The target is a heavy metal transporter from Microbacteriaceae, possibly a single domain of it.

Target sequence: MASTCACCAPSQSAAVPPVSTKSDSATTAEFGVTGMTCSHCVGAVTEEIGGIEGVSDVRVELVVGGTSTVTVVSDRPISQGVVAAAVDEAGYVLAPTS

Starting antibody Fv, numbered sequentially along each chain: VH: EVQLVESGGGLVQPGGSLRLSCAASGFTSDDLIMHWVRQAPGKGLEWVAYIDLEYDLISYADSVKGRFTISADTSKNTAYLQMNSLRAEDTAVYYCARDEKGPGYYYGMAYWGQGTLVTVSS VL: DIQMTQSPSSLSASVGDRVTITCRASQSINRFLAWYQQKPGKAPKLLIYSATSLQSGVPSRFSGSRSGTDFTLTISSLQPEDFATYYCQQLESPPFTFGQGTKVEIK

Predicted starting complex, target first:
Amino acid sequence: MASTCACCAPSQSAAVPPVSTKSDSATTAEFGVTGMTCSHCVGAVTEEIGGIEGVSDVRVELVVGGTSTVTVVSDRPISQGVVAAAVDEAGYVLAPTS
Amino acid sequence: EVQLVESGGGLVQPGGSLRLSCAASGFTSDDLIMHWVRQAPGKGLEWVAYIDLEYDLISYADSVKGRFTISADTSKNTAYLQMNSLRAEDTAVYYCARDEKGPGYYYGMAYWGQGTLVTVSS
Amino acid sequence: DIQMTQSPSSLSASVGDRVTITCRASQSINRFLAWYQQKPGKAPKLLIYSATSLQSGVPSRFSGSRSGTDFTLTISSLQPEDFATYYCQQLESPPFTFGQGTKVEIK
């Protein structure tokens, strides 16, 4: 019995089933966004990206007049094209890949 | 009950100074974004300044740059407007307003004080 | 600076009328447009945020719409308590400019 699990190994301290996994690991990706000027802009971008299936958290480091960093936490990889569409829907521009 | 209360207005001669205070009470979250808006007698609303403590942003209307300074003391839930080199055209009712955060975005200026009058006259 | 051109400057209407007030931004402001009502001697009151969203506690006869940089506040059936001055404000980037106001007078 393969597991991180209790069910297949002799118990030392309550073994955990080695096979049973329920979910993939969370992923974190960073994207550059230009054109954001204040908290209102951050809110719009956060709302649109947060609506993408699989996204659990969106964090923004705002840089007025430059490229802001948007960190996306999700349960699956999110393509740059999907993020770019969400950023465009919010009224901003995903920066070219760096 | 949430409330914003301005104070510090009064009569002052041209070239003088005043410090306005905006005390917030009853809010369940930190005061992160506060604005000052003024209205001269019989005139429209004029945005003056804001402070955004989430992103460390401060900005002023061109008409007051270099003369007015906005600040905040989060331990007292109070924003301030230091007004120096006052001119007759600064005569107005001064409002503070809180830019309110809702789920996922800011509502705009949802809460306003009742205003404090500043009169700049010889 | 983003200029907000509000029209009309004033209007007179009867109770029950449909009233429309417009604002035009001099450049894109996305949806970051708020509408306020101000009665004499009182502070402004937020009616609409994000161009189209009704603030809590505001009657449903108020609505906002957007077409590009043109924004509209509509009062579907004017009530006596709607006598006031109305302002738009852009909230996209500082300075967060107001329109010049529209005075609505009950005829």
């Amino acid at each position: 019995m393969a597991s991180t699990c209790a069910c297949c190994a002799p118990s030392q301290s309550a073994a955990v089933p080695p096979v049973s996994t329920k979910s993939d690991s969370a992923t974190t990706a960073e994207f550059g966004v230009t054109g954001m000027t204040c908290s209102h802009c951050v809110g719009a971008v956060t709302e649109e990206i947060g609506g993408i299936e699989g996204v659990s958290d969106v964090r923004v480091e705002l840089v007025v007049g430059g490229t802001s960093t948007v960190t996306v936490v999700s349960d699956r990889p999110i393509s740059q094209g999907v993020v770019a569409a969400a950023v465009d829907e919010a009224g901003y521009v995903l920066a070219p890949t760096s | 009950e949430v409330q914003l209360v301005e104070s510090g207005g009064g009569l002052v001669q041209p070239g003088g100074s005043l410090r306005l205070s905006c005390a917030a009470s009853g809010f369940t979250s930190d005061d992160l974004i506060m604005h000052w808006v003024r209205q001269a007698p019989g005139k429209g609303l004029e945005w003056v300044a804001y402070i955004d403590l989430e992103y460390d942003l401060i900005s002023y209307a061109d008409s007051v740059k270099g003369r007015f300074t906005i600040s905040a003391d989060t331990s007292k839930n109070t924003a301030y407007l230091q007004m120096n080199s006052l001119r007759a055209e600064d005569t107005a009712v001064y409002y503070c307003a809180r830019d309110e955060k809702g789920p996922g975005y800011y509502y705009g200026m949802a809460y306003w004080g009742q205003g404090t009058l500043v009169t700049v006259s010889s | 600076d983003i200029q907000m051109t509000q029209s009309p400057s004033s209007l007179s209407a009867s109770v029950g009328d449909r009233v429309t007030i417009t604002c035009r931004a001099s450049q894109s402001i996305n949806r970051f447009l708020a509408w306020y009502q101000q009665k004499p001697g009182k502070a402004p009151k937020l009616l609409i945020y994000s161009a189209t969203s009704l603030q809590s506690g505001v009657p449903s006869r108020f609505s906002g719409s957007r077409s590009g940089t043109d924004f509209t506040l509509t009062i579907s059936s004017l009530q006596p308590e709607d006598f006031a001055t109305y302002y738009c404000q852009q909230l996209e980037s500082p300075p967060f400019t107001f329109g010049q106001g529209t005075k609505v007078e009950i005829k």

Every structure and outcome here was predicted by computer, and none was measured.

## Variant 1: heavy-chain Y106E / light-chain F32L

Heavy-chain Y106, in CDR-H3, lay against target S39 and H40, while light-chain F32, in CDR-L1, covered target H40, C41 and A44. Predicted affinity rose, and both edits were carried forward.

L32 stayed on H40 and C41, and E106 settled against target E47 despite their like charges. Heavy-chain Y107 took over S39 and H40, and heavy-chain Y105 reached target T46, though light-chain N30 lost a hydrogen bond to the target's A90 backbone. The repacking of CDR-H3 may have helped, but neither edit can be credited alone.

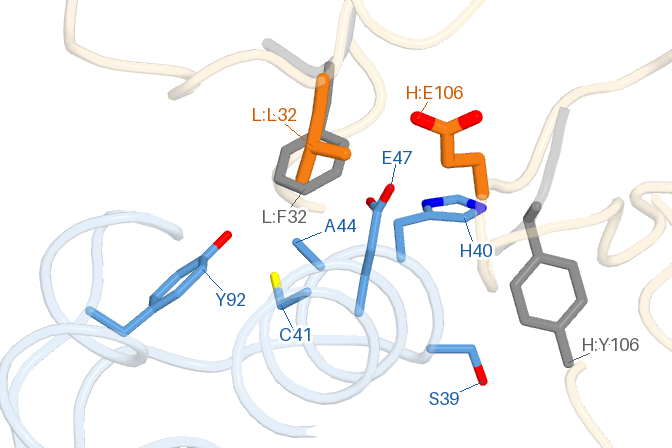
Light-chain F32L and heavy-chain Y106E near target S39, H40, C41, A44, E47 and Y92, with old side chains gray, new ones orange and target residues blue. Dashes in these pictures mark polar contacts in a single prediction; the text goes by what most predictions agree on, which may be fewer bonds.

## Variant 2: light-chain L32R

L32 rested on target H40 and C41. With arginine there, computed binding went down.

R32 left that pair to hydrogen-bond with target Y92 and the A90 backbone, and light-chain N30 lost its own bond to Y92. The new polar contacts apparently did not replace nonpolar cover over H40 and C41.

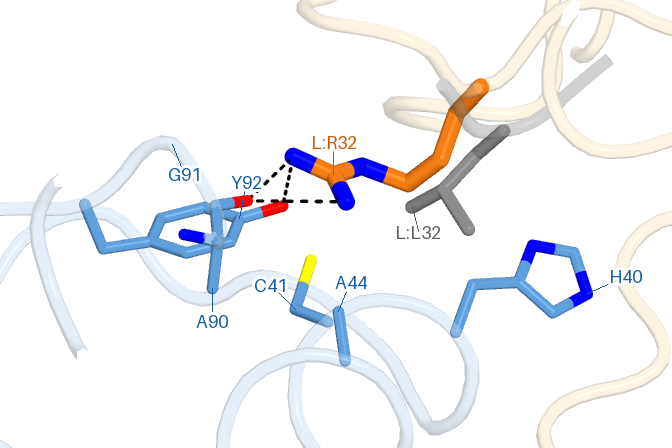
Light-chain L32R with target H40, C41, A44, A90, G91 and Y92.

## Variant 3: light-chain E92Y

E92, in CDR-L3, bonded through its backbone to target T37, and both touched and hydrogen-bonded target Y92. The variant came out behind in the prediction.

The tyrosine kept the backbone bond and the packing but not the bond to target Y92. Light-chain L32 slipped off C41, while N30 regained the A90 backbone. Glutamate probably suits this spot as an acceptor for the target's tyrosine hydroxyl.

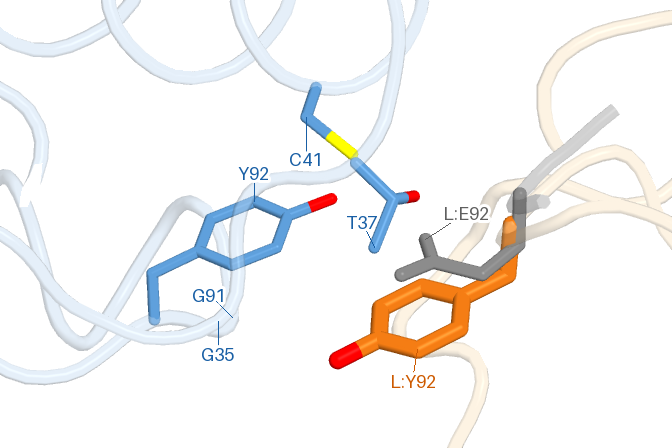
Light-chain E92Y with target G35, T37, C41, G91 and Y92.

## Variant 4: light-chain N30L

N30, in CDR-L1, touched target G91 and hydrogen-bonded to target Y92. The edit was a predicted loss.

Leucine lay against both residues, but its side chain cannot hydrogen-bond. Light-chain E92 also lost its bond to Y92, and L32 its contact with C41, suggesting that the asparagine supports a small polar network.

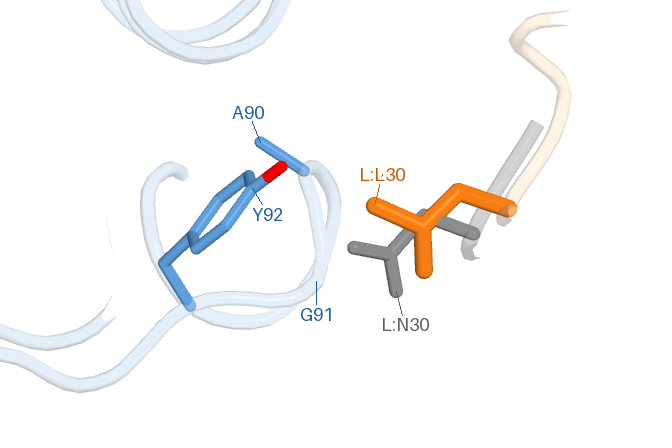
Light-chain N30L with target A90, G91 and Y92.

## Variant 5: light-chain E92V/F96L

E92 made hydrogen bonds to target T37 and Y92, and F96, also in CDR-L3, sat against target C38 and H40. Predicted affinity fell sharply.

No reliable binding arrangement emerged. A polar partner and an aromatic ring were removed together, so this variant could not separate their effects.

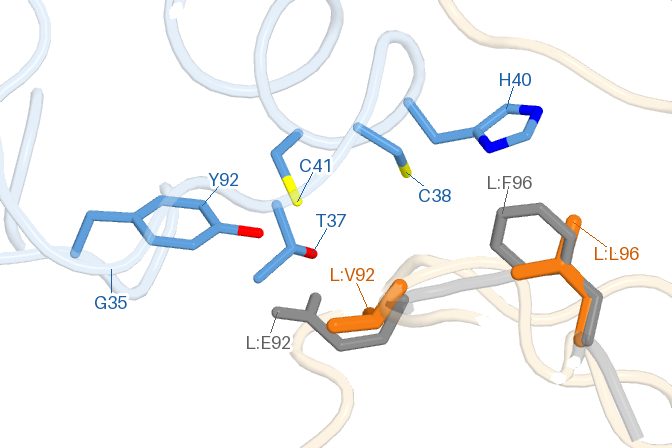
Light-chain E92V/F96L with target G35, T37, C38, H40, C41 and Y92.

## Variant 6: heavy-chain L57F / light-chain S93G

Heavy-chain L57, in CDR-H2, only grazed target T37, C38, L62 and V64. Light-chain S93, in CDR-L3, leaned on T37. The pair was predicted to destabilize the complex severely.

The antibody's placement became uncertain. Phenylalanine may have crowded the site, or glycine may have loosened its loop, but such light contacts explain little.

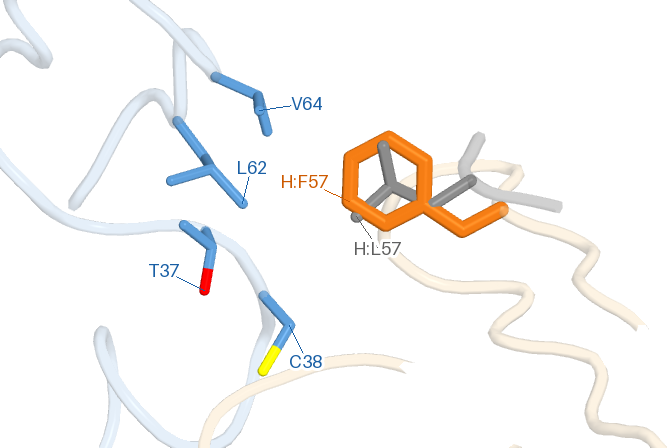
Heavy-chain L57F with target T37, C38, L62 and V64.

## Variant 7: heavy-chain Y55K

Y55, in CDR-H2, lay across target S39, V42 and L62 and hydrogen-bonded to the V60 backbone. Computed binding dropped steeply.

The complex had no dependable structure. A flexible, charged lysine is probably a poor substitute for a ring that both covers a largely hydrophobic patch and reaches a backbone partner.

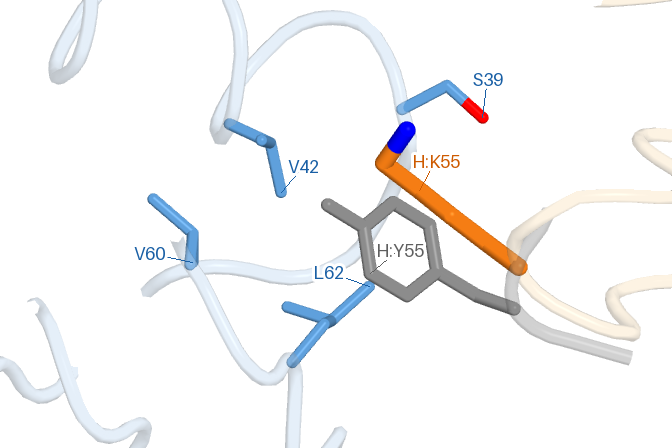
Heavy-chain Y55K with target S39, V42, V60 and L62.

## Variant 8: heavy-chain Y107Q / light-chain N30L

Heavy-chain Y107, in CDR-H3, covered target S39 and H40, and light-chain N30 engaged target G91 and Y92. This variant finished far behind in the prediction.

Its binding geometry was left unresolved. N30L alone had cost less, so losing the Y107 ring likely added to the damage.

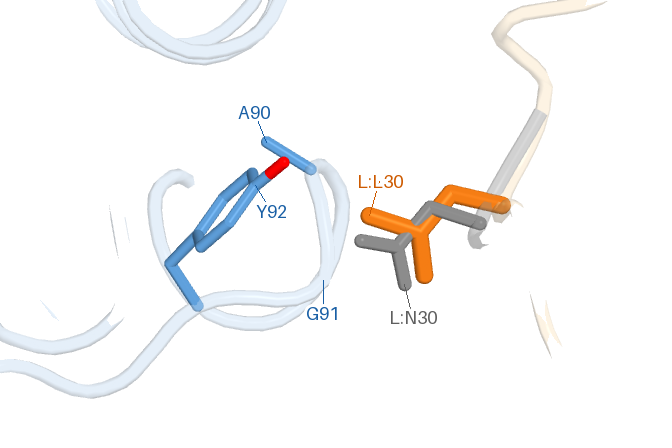
Light-chain N30L with target A90, G91 and Y92.

## Variant 9: heavy-chain Y107M / light-chain N30M

The same two residues, on target S39 and H40 and on G91 and Y92 respectively, became methionines. The result was a large predicted loss.

M107 found no lasting contact, and M30 touched A90 and G91 without bonding to Y92. Heavy-chain E106 also left target E47. Flexible nonpolar chains seemed to replace neither ring nor amide, though each edit's share is unknown.

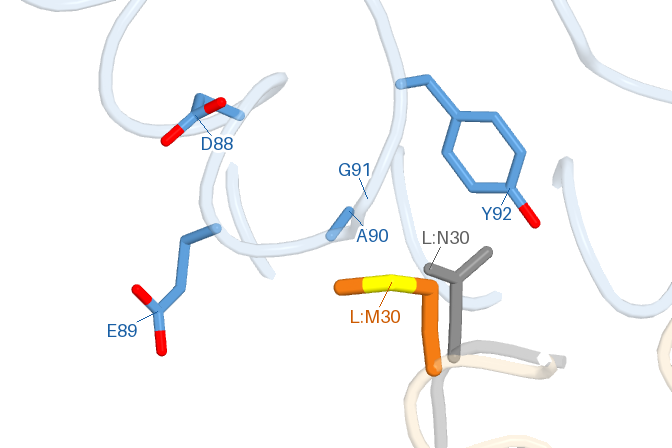
Light-chain N30M with target D88, E89, A90, G91 and Y92.

## Variant 10: light-chain R31F

R31, in CDR-L1, formed salt bridges with target E47 and E48. Predicted affinity fell.

Phenylalanine had no consistent contact with the target, and heavy-chain E106 came away from E47. This acidic stretch of helix appears to favor a positive partner, which may also make E106 easier to accommodate.

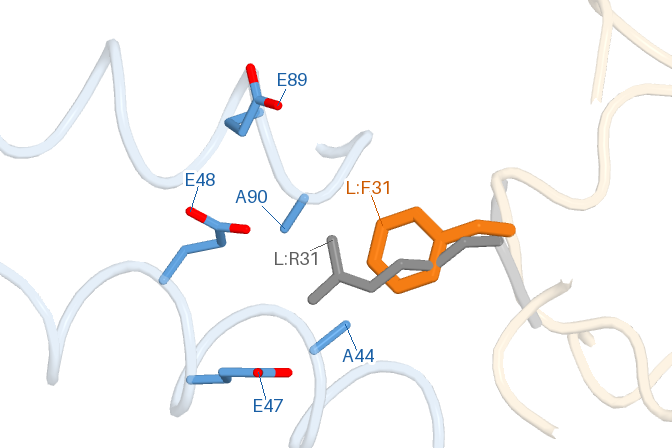
Light-chain R31F with target A44, E47, E48, E89 and A90.

## Variant 11: light-chain S93I

S93 rested against target T37. Computed binding went up substantially, and the edit joined Y106E and F32L in the best design so far.

Isoleucine itself only brushed T37. Elsewhere, heavy-chain Y105 gained a backbone hydrogen bond to E47, E106 reached A44, and light-chain N30 packed against Y92. Heavy-chain D99 lost its packing on H40, Y105 left G43, and light-chain R31 gave up its salt bridge to E47. The branched side chain may have steadied CDR-L3, but the contacts do not explain so large a gain.

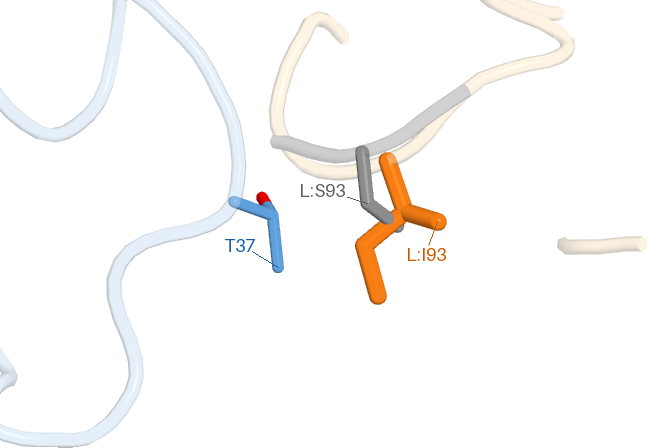
Light-chain S93I with target T37.

## Variant 12: light-chain L32Y/E92F

L32 lay on target H40 and C41, while E92 hydrogen-bonded to target T37 and Y92. In the prediction, the variant came out far behind the best design so far.

It could not be placed with confidence. The starting design had accommodated a ring at position 32, so the lost glutamate or crowding between two new rings may have been responsible.

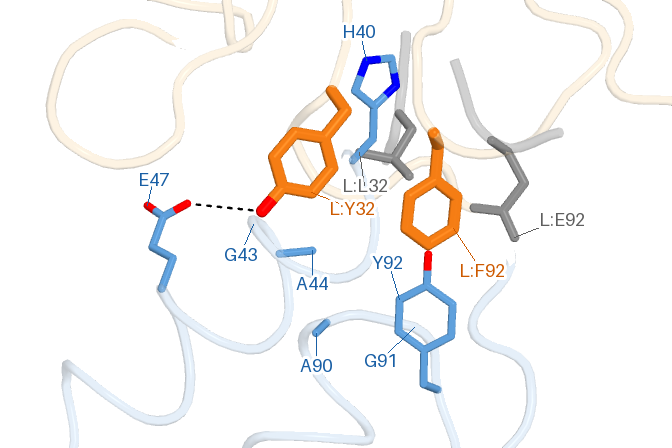
Light-chain L32Y/E92F with target H40, G43, A44, E47, A90, G91 and Y92.

## Variant 13: heavy-chain D52G/G104L

D52, in CDR-H2, hydrogen-bonded to target S39, and G104, in CDR-H3, made glancing contact with target E47. Predicted affinity dropped markedly.

No trustworthy complex resulted. Glycine removed the acceptor for S39, and leucine may have strained a loop shaped by glycine; either could have contributed.

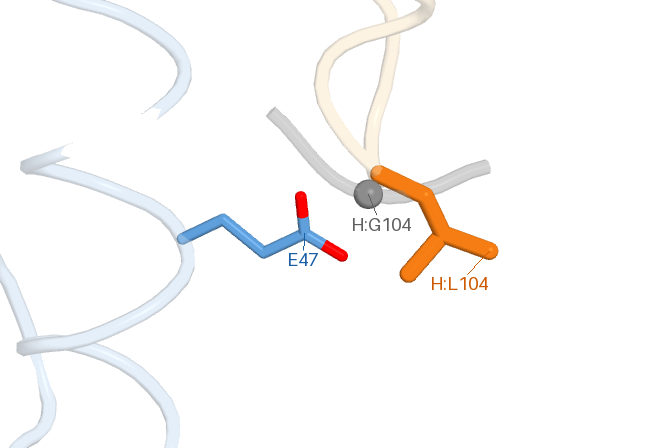
Heavy-chain G104L with target E47.

## Variant 14: heavy-chain D52I

This time the hydrogen-bond partner of target S39 was changed alone. The edit was predicted to destabilize the complex greatly.

The binding mode was again uncertain. Neither isoleucine nor glycine offers a side-chain acceptor, which suggests that the bond to S39 is an anchor.

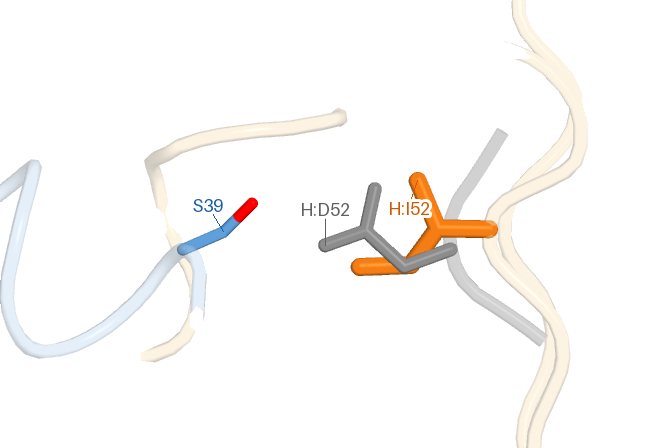
Heavy-chain D52I with target S39, the variant laid onto the earlier design's pose.

## Variant 15: heavy-chain Y107P

Y107 by now spanned target S39, H40 and G43. Proline sent computed binding far down.

P107 reached only H40. Heavy-chain Y105 lost its hold on T46 and E47, although light-chain R31 recovered its salt bridge to E47. Proline probably bent the loop as well as shrinking the contact. Together with the glutamine and methionine variants, this pointed to a need for a broad ring.

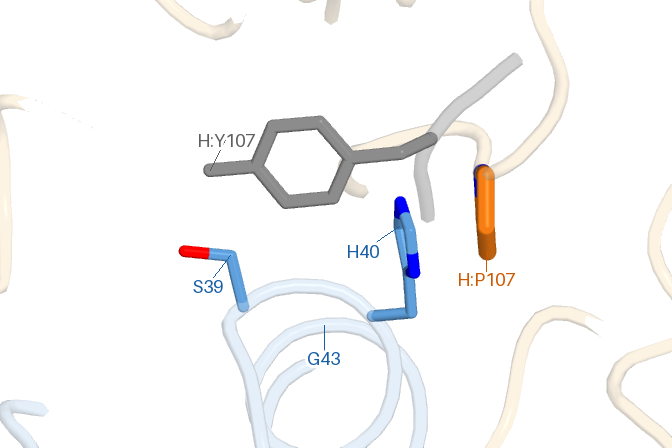
Heavy-chain Y107P with target S39, H40 and G43.

## Variant 16: heavy-chain E106F

E106 sat against target A44 and E47, close to the latter's negative charge. Replacing it brought a large predicted loss.

F106 lay on S39 and H40, as the original tyrosine had. Heavy-chain Y107 lost S39, and heavy-chain Y55 and Y105 lost their hydrogen bonds to V60 and E47. A ring at 106 seems to compete with Y107, at a cost greater than any relief of charge repulsion.

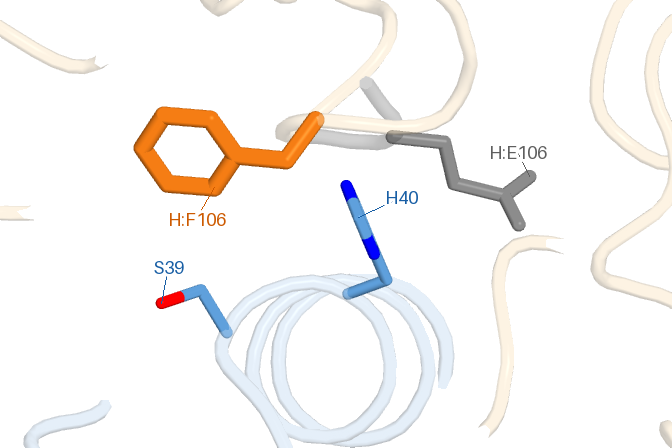
Heavy-chain E106F with target S39 and H40, the old binder laid onto the new pose.

## Variant 17: light-chain F96L

F96 packed against target C38 and H40. Predicted affinity fell a long way.

No convincing pose remained. Leucine is hydrophobic too, so the ring's size and flatness probably matter. This edit may also account for much of the loss in variant 5.

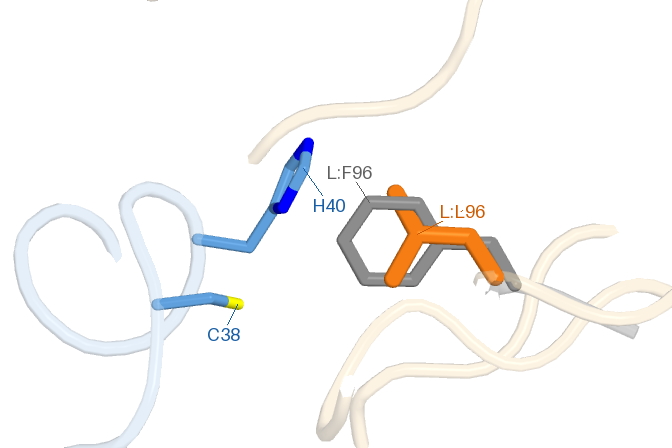
Light-chain F96L with target C38 and H40.

## What the predictions favor

The best design overall was variant 11, carrying heavy-chain Y106E and light-chain F32L/S93I. It had a confidently modelled interface and came out far ahead of the start in the prediction.

Final sequence: VH: EVQLVESGGGLVQPGGSLRLSCAASGFTSDDLIMHWVRQAPGKGLEWVAYIDLEYDLISYADSVKGRFTISADTSKNTAYLQMNSLRAEDTAVYYCARDEKGPGYEYGMAYWGQGTLVTVSS VL: DIQMTQSPSSLSASVGDRVTITCRASQSINRLLAWYQQKPGKAPKLLIYSATSLQSGVPSRFSGSRSGTDFTLTISSLQPEDFATYYCQQLEIPPFTFGQGTKVEIK

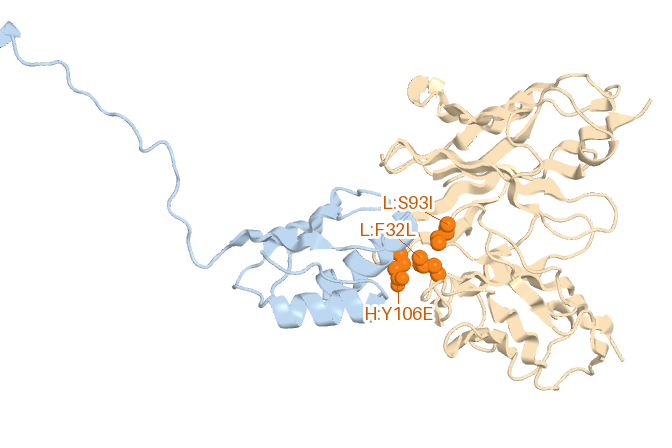
The whole final complex, with the target pale blue, the binder pale orange and side chains that differ from the start as orange spheres.

The interface centered on target C38, S39, H40 and C41. There the predictions favored aromatic rings at heavy-chain 107 and light-chain 96, a compact nonpolar residue at light-chain 32, and heavy-chain D52 as an acceptor for S39. Heavy-chain D99 and the backbone of light-chain L91 also hydrogen-bonded to H40, but neither was varied.

Around that core, the predictions favored heavy-chain Y55 over target V42 and L62, polar light-chain N30 and E92 at target Y92, and positive light-chain R31 by target E48. Isoleucine at light-chain 93 gave the only predicted gain from a single edit, for reasons that remained unclear.

The predictions argued against giving up the rings at heavy-chain 55 and 107 or light-chain 96, and against trading polar partners for hydrophobic bulk. They also disfavored a ring at heavy-chain 106, even though the glutamate there sat beside a like charge.